# A minibinder against a Mucilaginibacter 2'-5' RNA ligase family protein

A phenylalanine on one of the target's strands is the landmark of this site, and side chains from two binder helices gather around it. The target is a 2'-5' RNA ligase family protein from Mucilaginibacter, and the binder has 77 residues. All structures and changes in binding described here are computed rather than measured.

Target sequence: MDYAFYHFILPVPDHVNFMILKLKNEAKRLIGNYPSMQARAHITINNYPRKPLDADMQGFSFLSRKLGLLPSVVFEIDGFDCFNEGNNYSKTIYAKVKLSEQNKYWLKLLKDIVGESSTIPHITIARGITPDQFNRLWPHFQKREMKVKFVVSRLTILQNLLTDSDQHAKTYREFEFRGDENVLAGSDNWGINRQIKNYPSINQQISLF

Starting binder: SDYDFRVVSLEDANRSAPPFADVDLTAVRERLKRHDPKLAAEFLFLARELFFADPDMARLIRPFIRELVEIAESYGD

This is the structural model for those sequences.
């Protein structure tokens, strides 16, 4: 039986990806080649490791309707940070994604559809770098300013075949956000119950994988 | 695809403070490769992903790696 690794991501627009690529090229000049230096910029939402290749059938087939109930969303990059926890061998530097109350609520609705994750939204600059590479690189990002707003209009599912020796992720499916922006307006100004009354609840619309 | 990841070699990933301090990942992969090359490929993929995983992803991957280590040990020397 063949297995795949599925990545649920939010793609970023080309102009943001180009800005991130420039930062990755600066990092490459400082620390040499590193993993992910050529990967396209994205925000990871969730991952499903080692699924049977055909396990995506009806669960993925219904996502177009469920995700289509969400509106497009605006995110903002606001500076840089790093992960300090976990594997001491592998460090990560990332562009921070600033969250408003609306974006937090939007992400909650998304995760109710595609599954919970404790991962904070971020855009990776450098992943899989050693502590020595990190110590050389981090001073160049720690207080660096970057403020960029962008629109995310779709969710992308990437697929890696586990037996693929080159570990190439490929676009498997994409789902557009086509929903009414009014879904988000109630979270800031009104009781959430009034807005939900006129919009079907996530629990009524979906069966999670 | 534009989302392709460059992968650290298993040897590079294993040479420092790896997540499986009590396990020689290279030896496990070579034993799997002699008996079932498909399981060796799956092991290599998952071991590489584990080095870059956040805690949630690591928790999902570790059981699969443990199973493959046990399979490799079942082959003996």
């Amino acid at each position: 039986m063949d297995y795949a690794f599925y990545h649920f991501i939010l793609p970023v627009p080309d102009h943001v990806n180009f800005m991130i690529l420039k930062l990755k090229n600066e990092a490459k000049r400082l620390i040499g080649n590193y993993p992910s230096m050529q990967a396209r910029a994205h925000i990871t939402i969730n991952n499903y490791p080692r699924k049977p290749l055909d396990a995506d059938m009806q669960g993925f087939s219904f996502l177009s309707r469920k995700l289509g109930l969400l509106p497009s969303v605006v995110f903002e990059i606001d500076g840089f940070d790093c992960f300090n926890e976990g594997n001491n061998y592998s460090k990560t530097i990332y562009a921070k994604v600033k969250l408003s109350e609306q974006n937090k609520y939007w992400l909650k609705l998304l995760k109710d559809i595609v599954g919970e994750s404790s991962t904070i939204p971020h855009i990776t600059i450098a992943r899989g770098i050693t502590p020595d590479q990190f110590n050389r690189l981090w001073p160049h990002f720690q207080k660096r300013e970057m403020k960029v707003k962008f629109v995310v209009s779709r969710l992308t599912i990437l697929q890696n075949l586990l037996t693929d020796s080159d570990q190439h992720a490929k676009t498997y499916r994409e789902f557009e956000f086509r929903g009414d922006e009014n879904v988000l307006a109630g979270s800031d100004n009104w009781g959430i119950n009034r807005q939900i009354k006129n919009y079907p609840s996530i629990n009524q619309q979906i069966s999670l994988f | 695809s534009d989302y392709d990841f460059r992968v650290v070699s298993l040897e590079d990933a294993n040479r420092s403070a790896p997540p499986f301090a009590d396990v020689d990942l290279t030896a496990v992969r070579e034993r799997l490769k002699r008996h079932d090359p498909k399981l060796a490929a799956e092991f290599l993929f998952l071991a590489r992903e584990l080095f870059f995983a956040d805690p949630d992803m690591a928790r999902l991957i570790r059981p699969f790696i443990r199973e493959l280590v046990e399979i490799a040990e079942s082959y003996g020397d």

That phenylalanine is target F5, met at the start by binder F45 and E49 from helix 3 and M57 and I61 from helix 4. The binder also has an F5 of its own, in its N-terminal loop. Each round makes replacements in the parent, meaning the best binder so far.

## 1. F51Y

Binder F51, in helix 3, grazes target S90, and the replacement adds a hydroxyl to its ring. Computationally, the binder carrying F51Y compares favorably with the parent. Y51 lightly contacts target Y89 and G128 as well as S90, while binder A41 gains target T163 and binder F5 loses target A39. A polar ring tip probably suits this patch of serine and backbone groups. F51Y is carried forward.

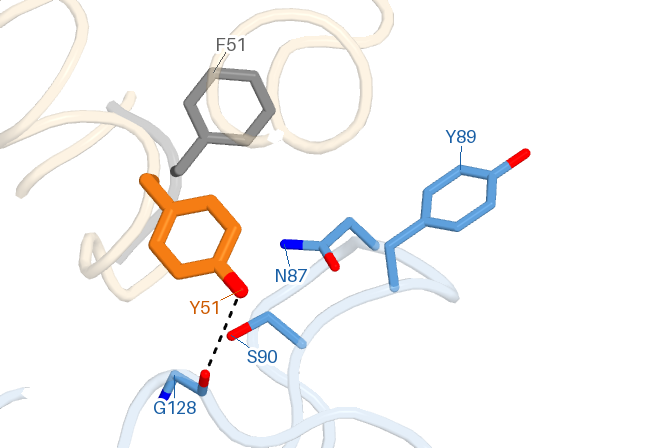
F51Y is shown with the old side chain in gray, the new one in orange, and target N87, Y89, S90 and G128 in blue. In every panel, a dashed line is a polar contact in that particular model; the text goes by what most predictions agree on, which may be fewer bonds.

## 2. R15V

Binder R15, in helix 1, rests against target Y89. R15V is expected to leave the binder about as potent at binding as the parent. Valine finds no lasting partner, and among other shifts binder D54 gains target F83 while binder R48 loses target Q167. The arginine contact seems dispensable, or its loss is offset. The parent stays.

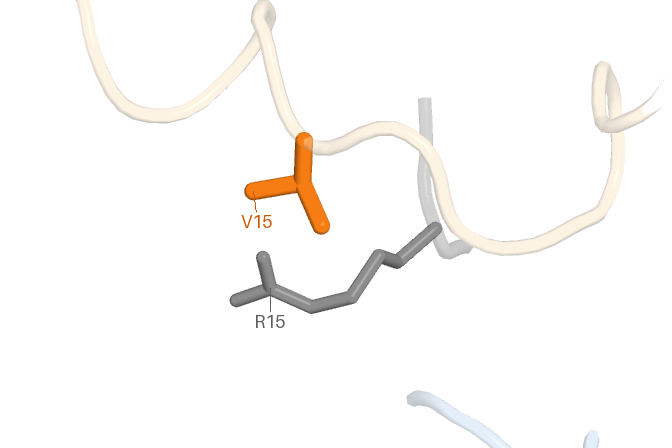
R15V is shown with the old binder laid onto the new pose and no target residue near enough to draw.

## 3. F5Y and F45L

Binder F5 skims target R127, D166, Q167 and A169, while binder F45 sits among target F5, N160, L162 and Q167. The predicted effect of F5Y with F45L on binding is strongly unfavorable, and neither is kept. No reliable complex emerges. Leucine may underfill the space around the F45 ring, though the replacements cannot be judged separately.

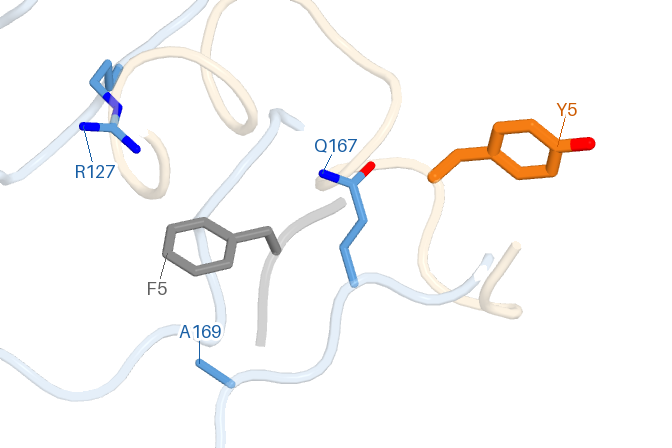
F5Y is laid onto the earlier design's pose beside target R127, Q167 and A169.

## 4. V7P

Binder V7, in the N-terminal loop, just reaches target S165. After V7P, the binder is predicted to hold the target more tightly than the parent does. P7 brushes target D166 and Q167, contacts too light to explain the gain. Proline restricts the backbone and may settle the loop in its bound shape. V7P joins the parent.

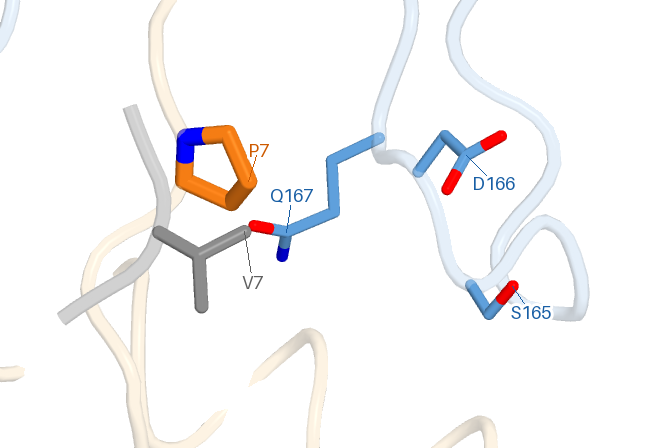
V7P appears with target S165, D166 and Q167.

## 5. S16F and E42D

Binder S16, in helix 1, grazes target Y89. Binder E42, in helix 3, forms a salt bridge with target R50 and leans on target L162. The modelled binder bearing S16F and E42D engages the target far less tightly than the parent does, and is set aside. Its placement is uncertain. Aspartate may be too short for the salt bridge, or phenylalanine may crowd the target loop.

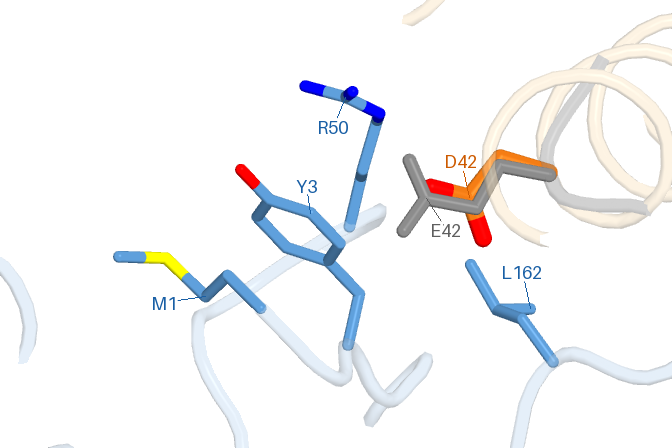
E42D is drawn with target M1, Y3, R50 and L162.

## 6. K38H, F52E and D56L

In helix 3, binder K38 pairs with the charge of target D2, and binder F52 lies against target P35 and R127. Binder D56, in helix 4, hydrogen bonds to target S118. In the computed comparison, the binder carrying K38H, F52E and D56L binds much less well than the parent, which stays. No convincing arrangement is found. A lost salt bridge, lost ring packing or lost hydrogen bonds could each contribute.

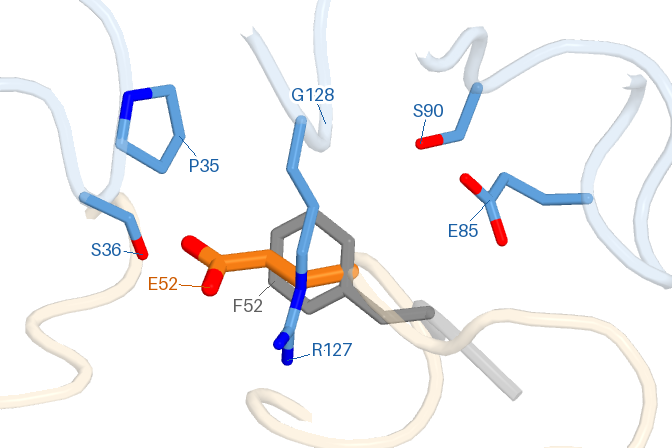
F52E is shown among target P35, S36, R127 and G128.

## 7. F5Y and F45S

In the current parent, binder F5 contacts target S36 and A39, and binder F45 still meets target F5, N160, L162 and Q167. F5Y with F45S is expected to make the binder far less potent at binding, and the pair is dropped. The variant has no dependable bound position. Serine probably cannot replace the ring's packing, but both F45 variants include F5Y, so the added hydroxyl could also be responsible.

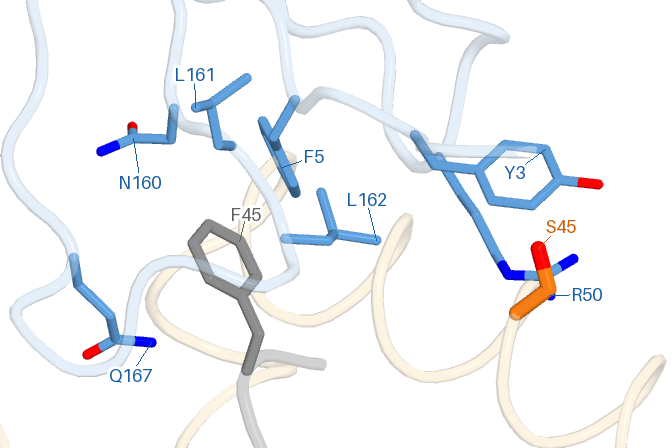
F45S is laid onto the earlier design's pose near target F5, N160, L162 and Q167.

## 8. A41Y

Binder A41, in helix 3, sets its methyl group against target T163. The computed effect of A41Y on binding is very unfavorable relative to the parent, so alanine stays. The complex is too uncertain to assign contacts. A tyrosine ring is probably hard to accommodate where the helix runs close to this target loop.

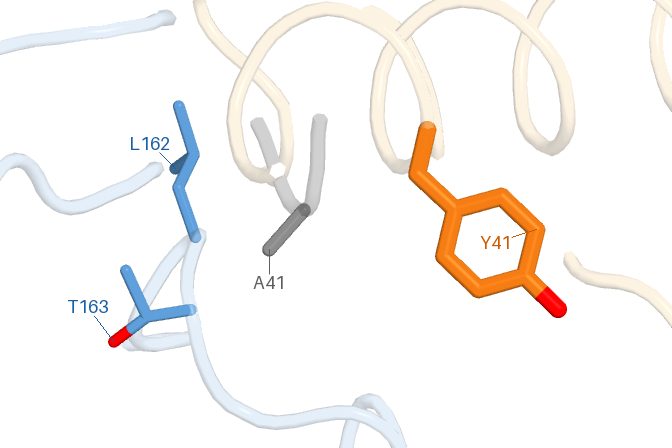
A41Y is overlaid on the earlier design's pose with target L162 and T163.

## 9. R6P and L68F

Binder R6, in the N-terminal loop, lies against target P35, while binder L68, in helix 4, has no stable target partner. After R6P and L68F, the predicted hold on the target is much looser than the parent's, and neither is retained. No clear binding mode remains. Proline might distort the loop, or phenylalanine might disturb the binder's own packing.

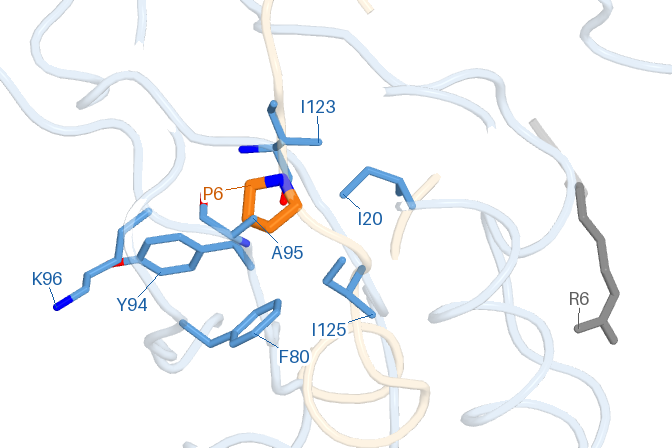
R6P is laid onto the earlier design's pose, with target residues including I20, F80, Y94 and I123.

## 10. A17L

Binder A17, in the loop after helix 1, touches target Y89. The binder bearing A17L is predicted to engage the target far less tightly than the parent does, and is discarded. It cannot be placed with confidence. The likely difficulty is a branched side chain in a space suited to a methyl group.

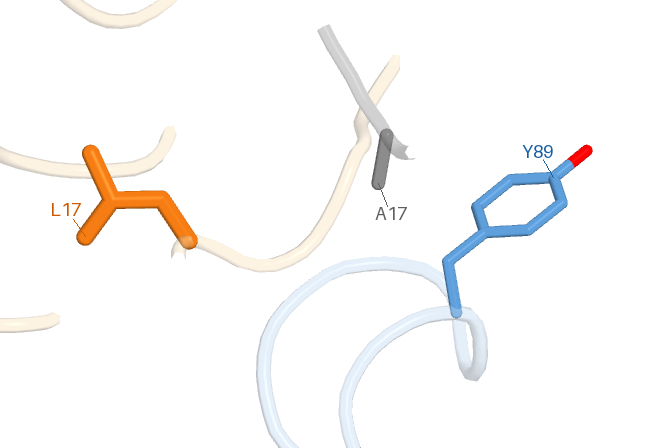
A17L is overlaid on the earlier design's pose beside target Y89.

## 11. Y3L and E49Q

Binder Y3, in the N-terminal loop, nestles among target I9, R40, H42 and L158, and binder E49 lies against target F5. Computationally, the binder carrying Y3L and E49Q compares very unfavorably with the parent, which stays. Its bound structure is unresolved. Losing the broad tyrosine surface may matter, as may neutralizing the glutamate.

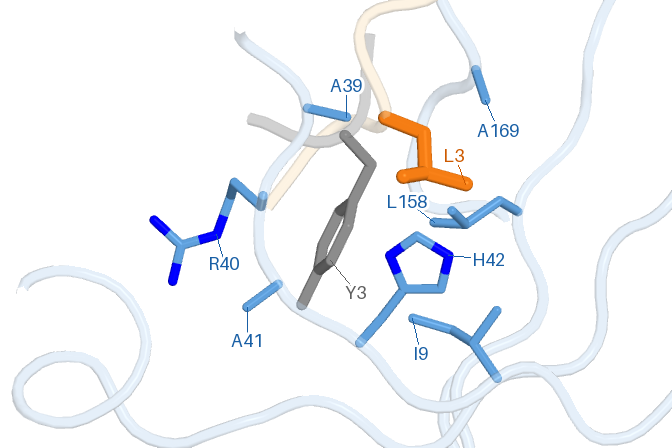
Y3L appears among target I9, R40, H42 and L158.

## 12. L68D

Binder L68 makes no persistent contact with the target. L68D is expected to render the binder much less potent at binding than the parent, so leucine is kept. No trustworthy complex results, and interface contacts do not explain why. The leucine may support the binder's fold, where a charged group would be costly.

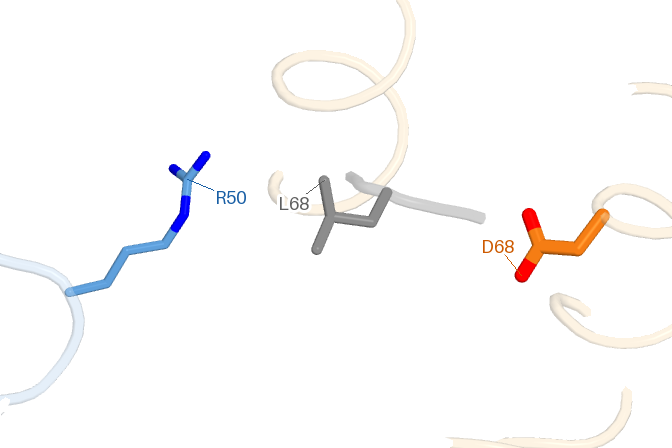
L68D is laid onto the earlier design's pose with target R50.

## 13. E49I

Binder E49, which contacts target F5, is now replaced alone. The predicted effect of E49I on binding is strongly unfavorable, and the parent stands. The variant has no well-defined position on the target. Isoleucine removes the charge and branches close to the backbone, so this position may need glutamate's polarity or reach despite its aromatic neighbor.

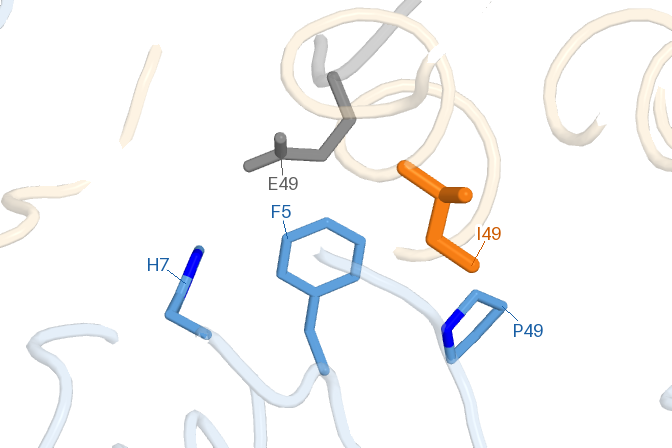
E49I is drawn with target F5, H7 and P49.

## 14. A17I and L60H

Binder A17 touches target Y89, and binder L60, in helix 4, rests on target P49. After A17I and L60H, the modelled binder holds on far more loosely than the parent does, and both are dropped. New contacts cannot be assigned. The result with A17L suggests that bulk at position 17 is again the trouble, although histidine may contribute.

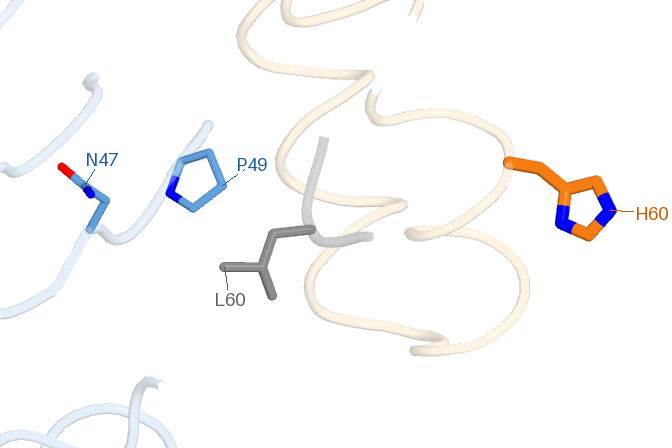
L60H is overlaid on the earlier design's pose beside target N47 and P49.

## 15. S16G and A53G

Binder S16 lightly touches target Y89, while binder A53, in the loop between helices 3 and 4, has no regular target contact. The binder bearing S16G and A53G is predicted to engage the target more tightly than the parent does. G16 skims target N87 and Y89, binder R15 gains contact with target Y89, and G53 remains without a partner. Glycine may allow a closer approach or an easier turn, but neither replacement is tested alone. Both are carried forward.

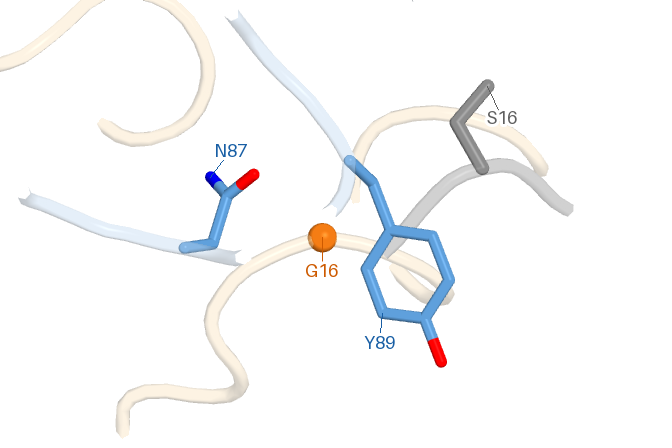
S16G is shown with the old binder laid onto the new pose, beside target N87 and Y89.

## 16. Y3D, D4T and F52D

Binder Y3 sits among target I9, R40, H42 and L158. Binder D4 hydrogen bonds to target H168 and the A169 backbone, and binder F52 covers target P35, R127 and G128. Computationally, the binder carrying Y3D, D4T and F52D compares unfavorably with the parent, which stays.

D3 only grazes target A169, and T4 touches target H168 without either hydrogen bond. D52 gains a salt bridge to target R127 and a backbone hydrogen bond with target T92, while the binder's N-terminal loop loses backbone bonds to target P35 and A169. The new polar contacts apparently do not repay the loss of two rings and a well-attached loop.

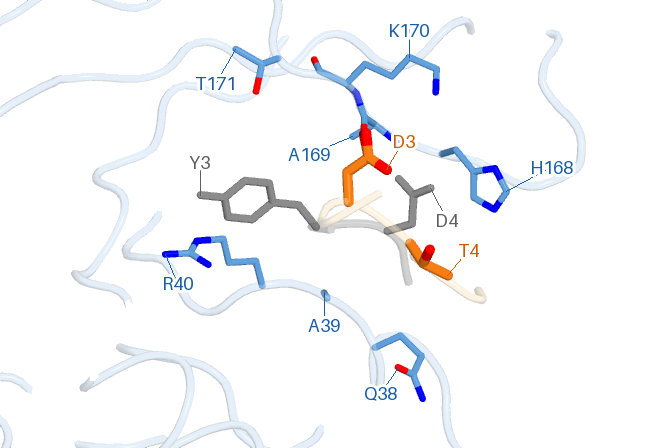
Y3D and D4T appear with target A39, R40, H168 and A169.

## 17. D2P and A41F

Binder D2 lies against target R40 and pairs with it backbone to backbone, while binder A41 touches target T163. D2P with A41F is expected to make the binder less potent at binding than the parent, and neither is kept.

P2 preserves both contacts, and F41 reaches target T163 and S165, with a backbone hydrogen bond to target Q167. However, binder S1 loses its backbone bond to target A169, and binder F5 leaves target P35 and A39. A ring can thus fit at position 41, but it or the proline may displace the N-terminal loop.

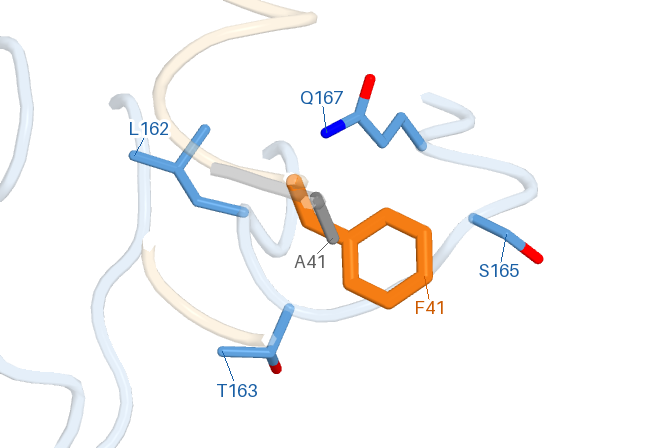
A41F is drawn with target L162, T163, S165 and Q167.

## 18. D4S, L25F and L60K

Binder D4 bonds to target H168 and A169, binder L25 in helix 2 has no settled target contact, and binder L60 rests on target P49. The predicted effect of D4S, L25F and L60K on binding is favorable relative to the parent, and all three are kept.

S4 retains only the bond to the target A169 backbone, and F25 gains no partner. K60 still lies along target P49 and adds hydrogen bonds to target N46 and the N47 backbone. Elsewhere, binder P18, E49 and D56 gain contacts with target N88, Q167 and S117, respectively. Lysine's nonpolar stem and polar tip offer a plausible explanation, though the gain belongs to the set.

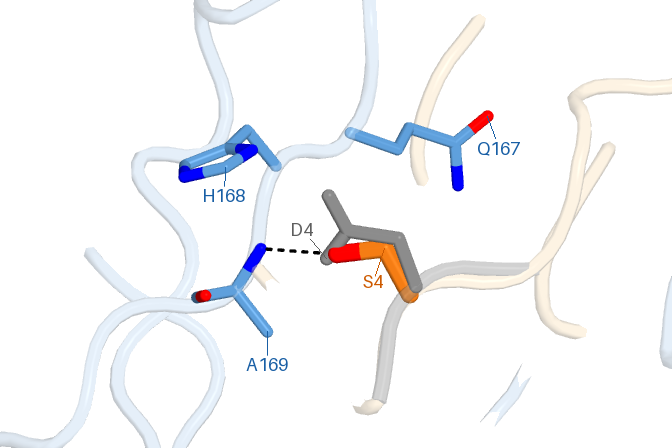
D4S is shown beside target Q167, H168 and A169.

## The best design and what the target favors

The best design carries D4S, V7P, S16G, L25F, F51Y, A53G and L60K. It is predicted to bind far better than the start, with a confidently modelled interface.

Final binder: SDYSFRPVSLEDANRGAPPFADVDFTAVRERLKRHDPKLAAEFLFLARELYFGDPDMARKIRPFIRELVEIAESYGD

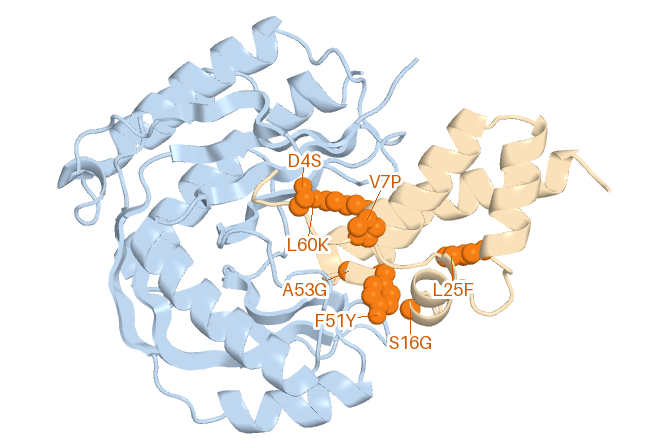
The final complex shows the target in pale blue, the binder in pale orange, and side chains that differ from the start as orange spheres.

The predictions favor surrounding target F5 with the nonpolar binder residues F45, L46, M57 and I61, together with glutamate at 49. They also favor aromatic rings at binder 3, against target I9 and H42, and at binder 5 and 52, against target P35 and R127. Support for these rings comes from contacts and combined replacements, and positions 46, 57 and 61 are untested.

Around that center, the preferred design pairs binder K38 with target D2, binder E42 with target R50, binder D56 with target S118, and binder K60 with target N46 and N47. Tyrosine at binder 51 and proline at 7 each improve predicted binding alone, whereas the glycines at 16 and 53 are supported as a pair, and S4, F25 and K60 as a trio.

The predictions argue against bulk at binder 17 and 41, isoleucine at 49, and aspartate at 68, even though that position has no lasting target contact. They favor keeping the N-terminal loop attached and the aromatic contacts intact, with small side chains where the binder passes close to the target's loops.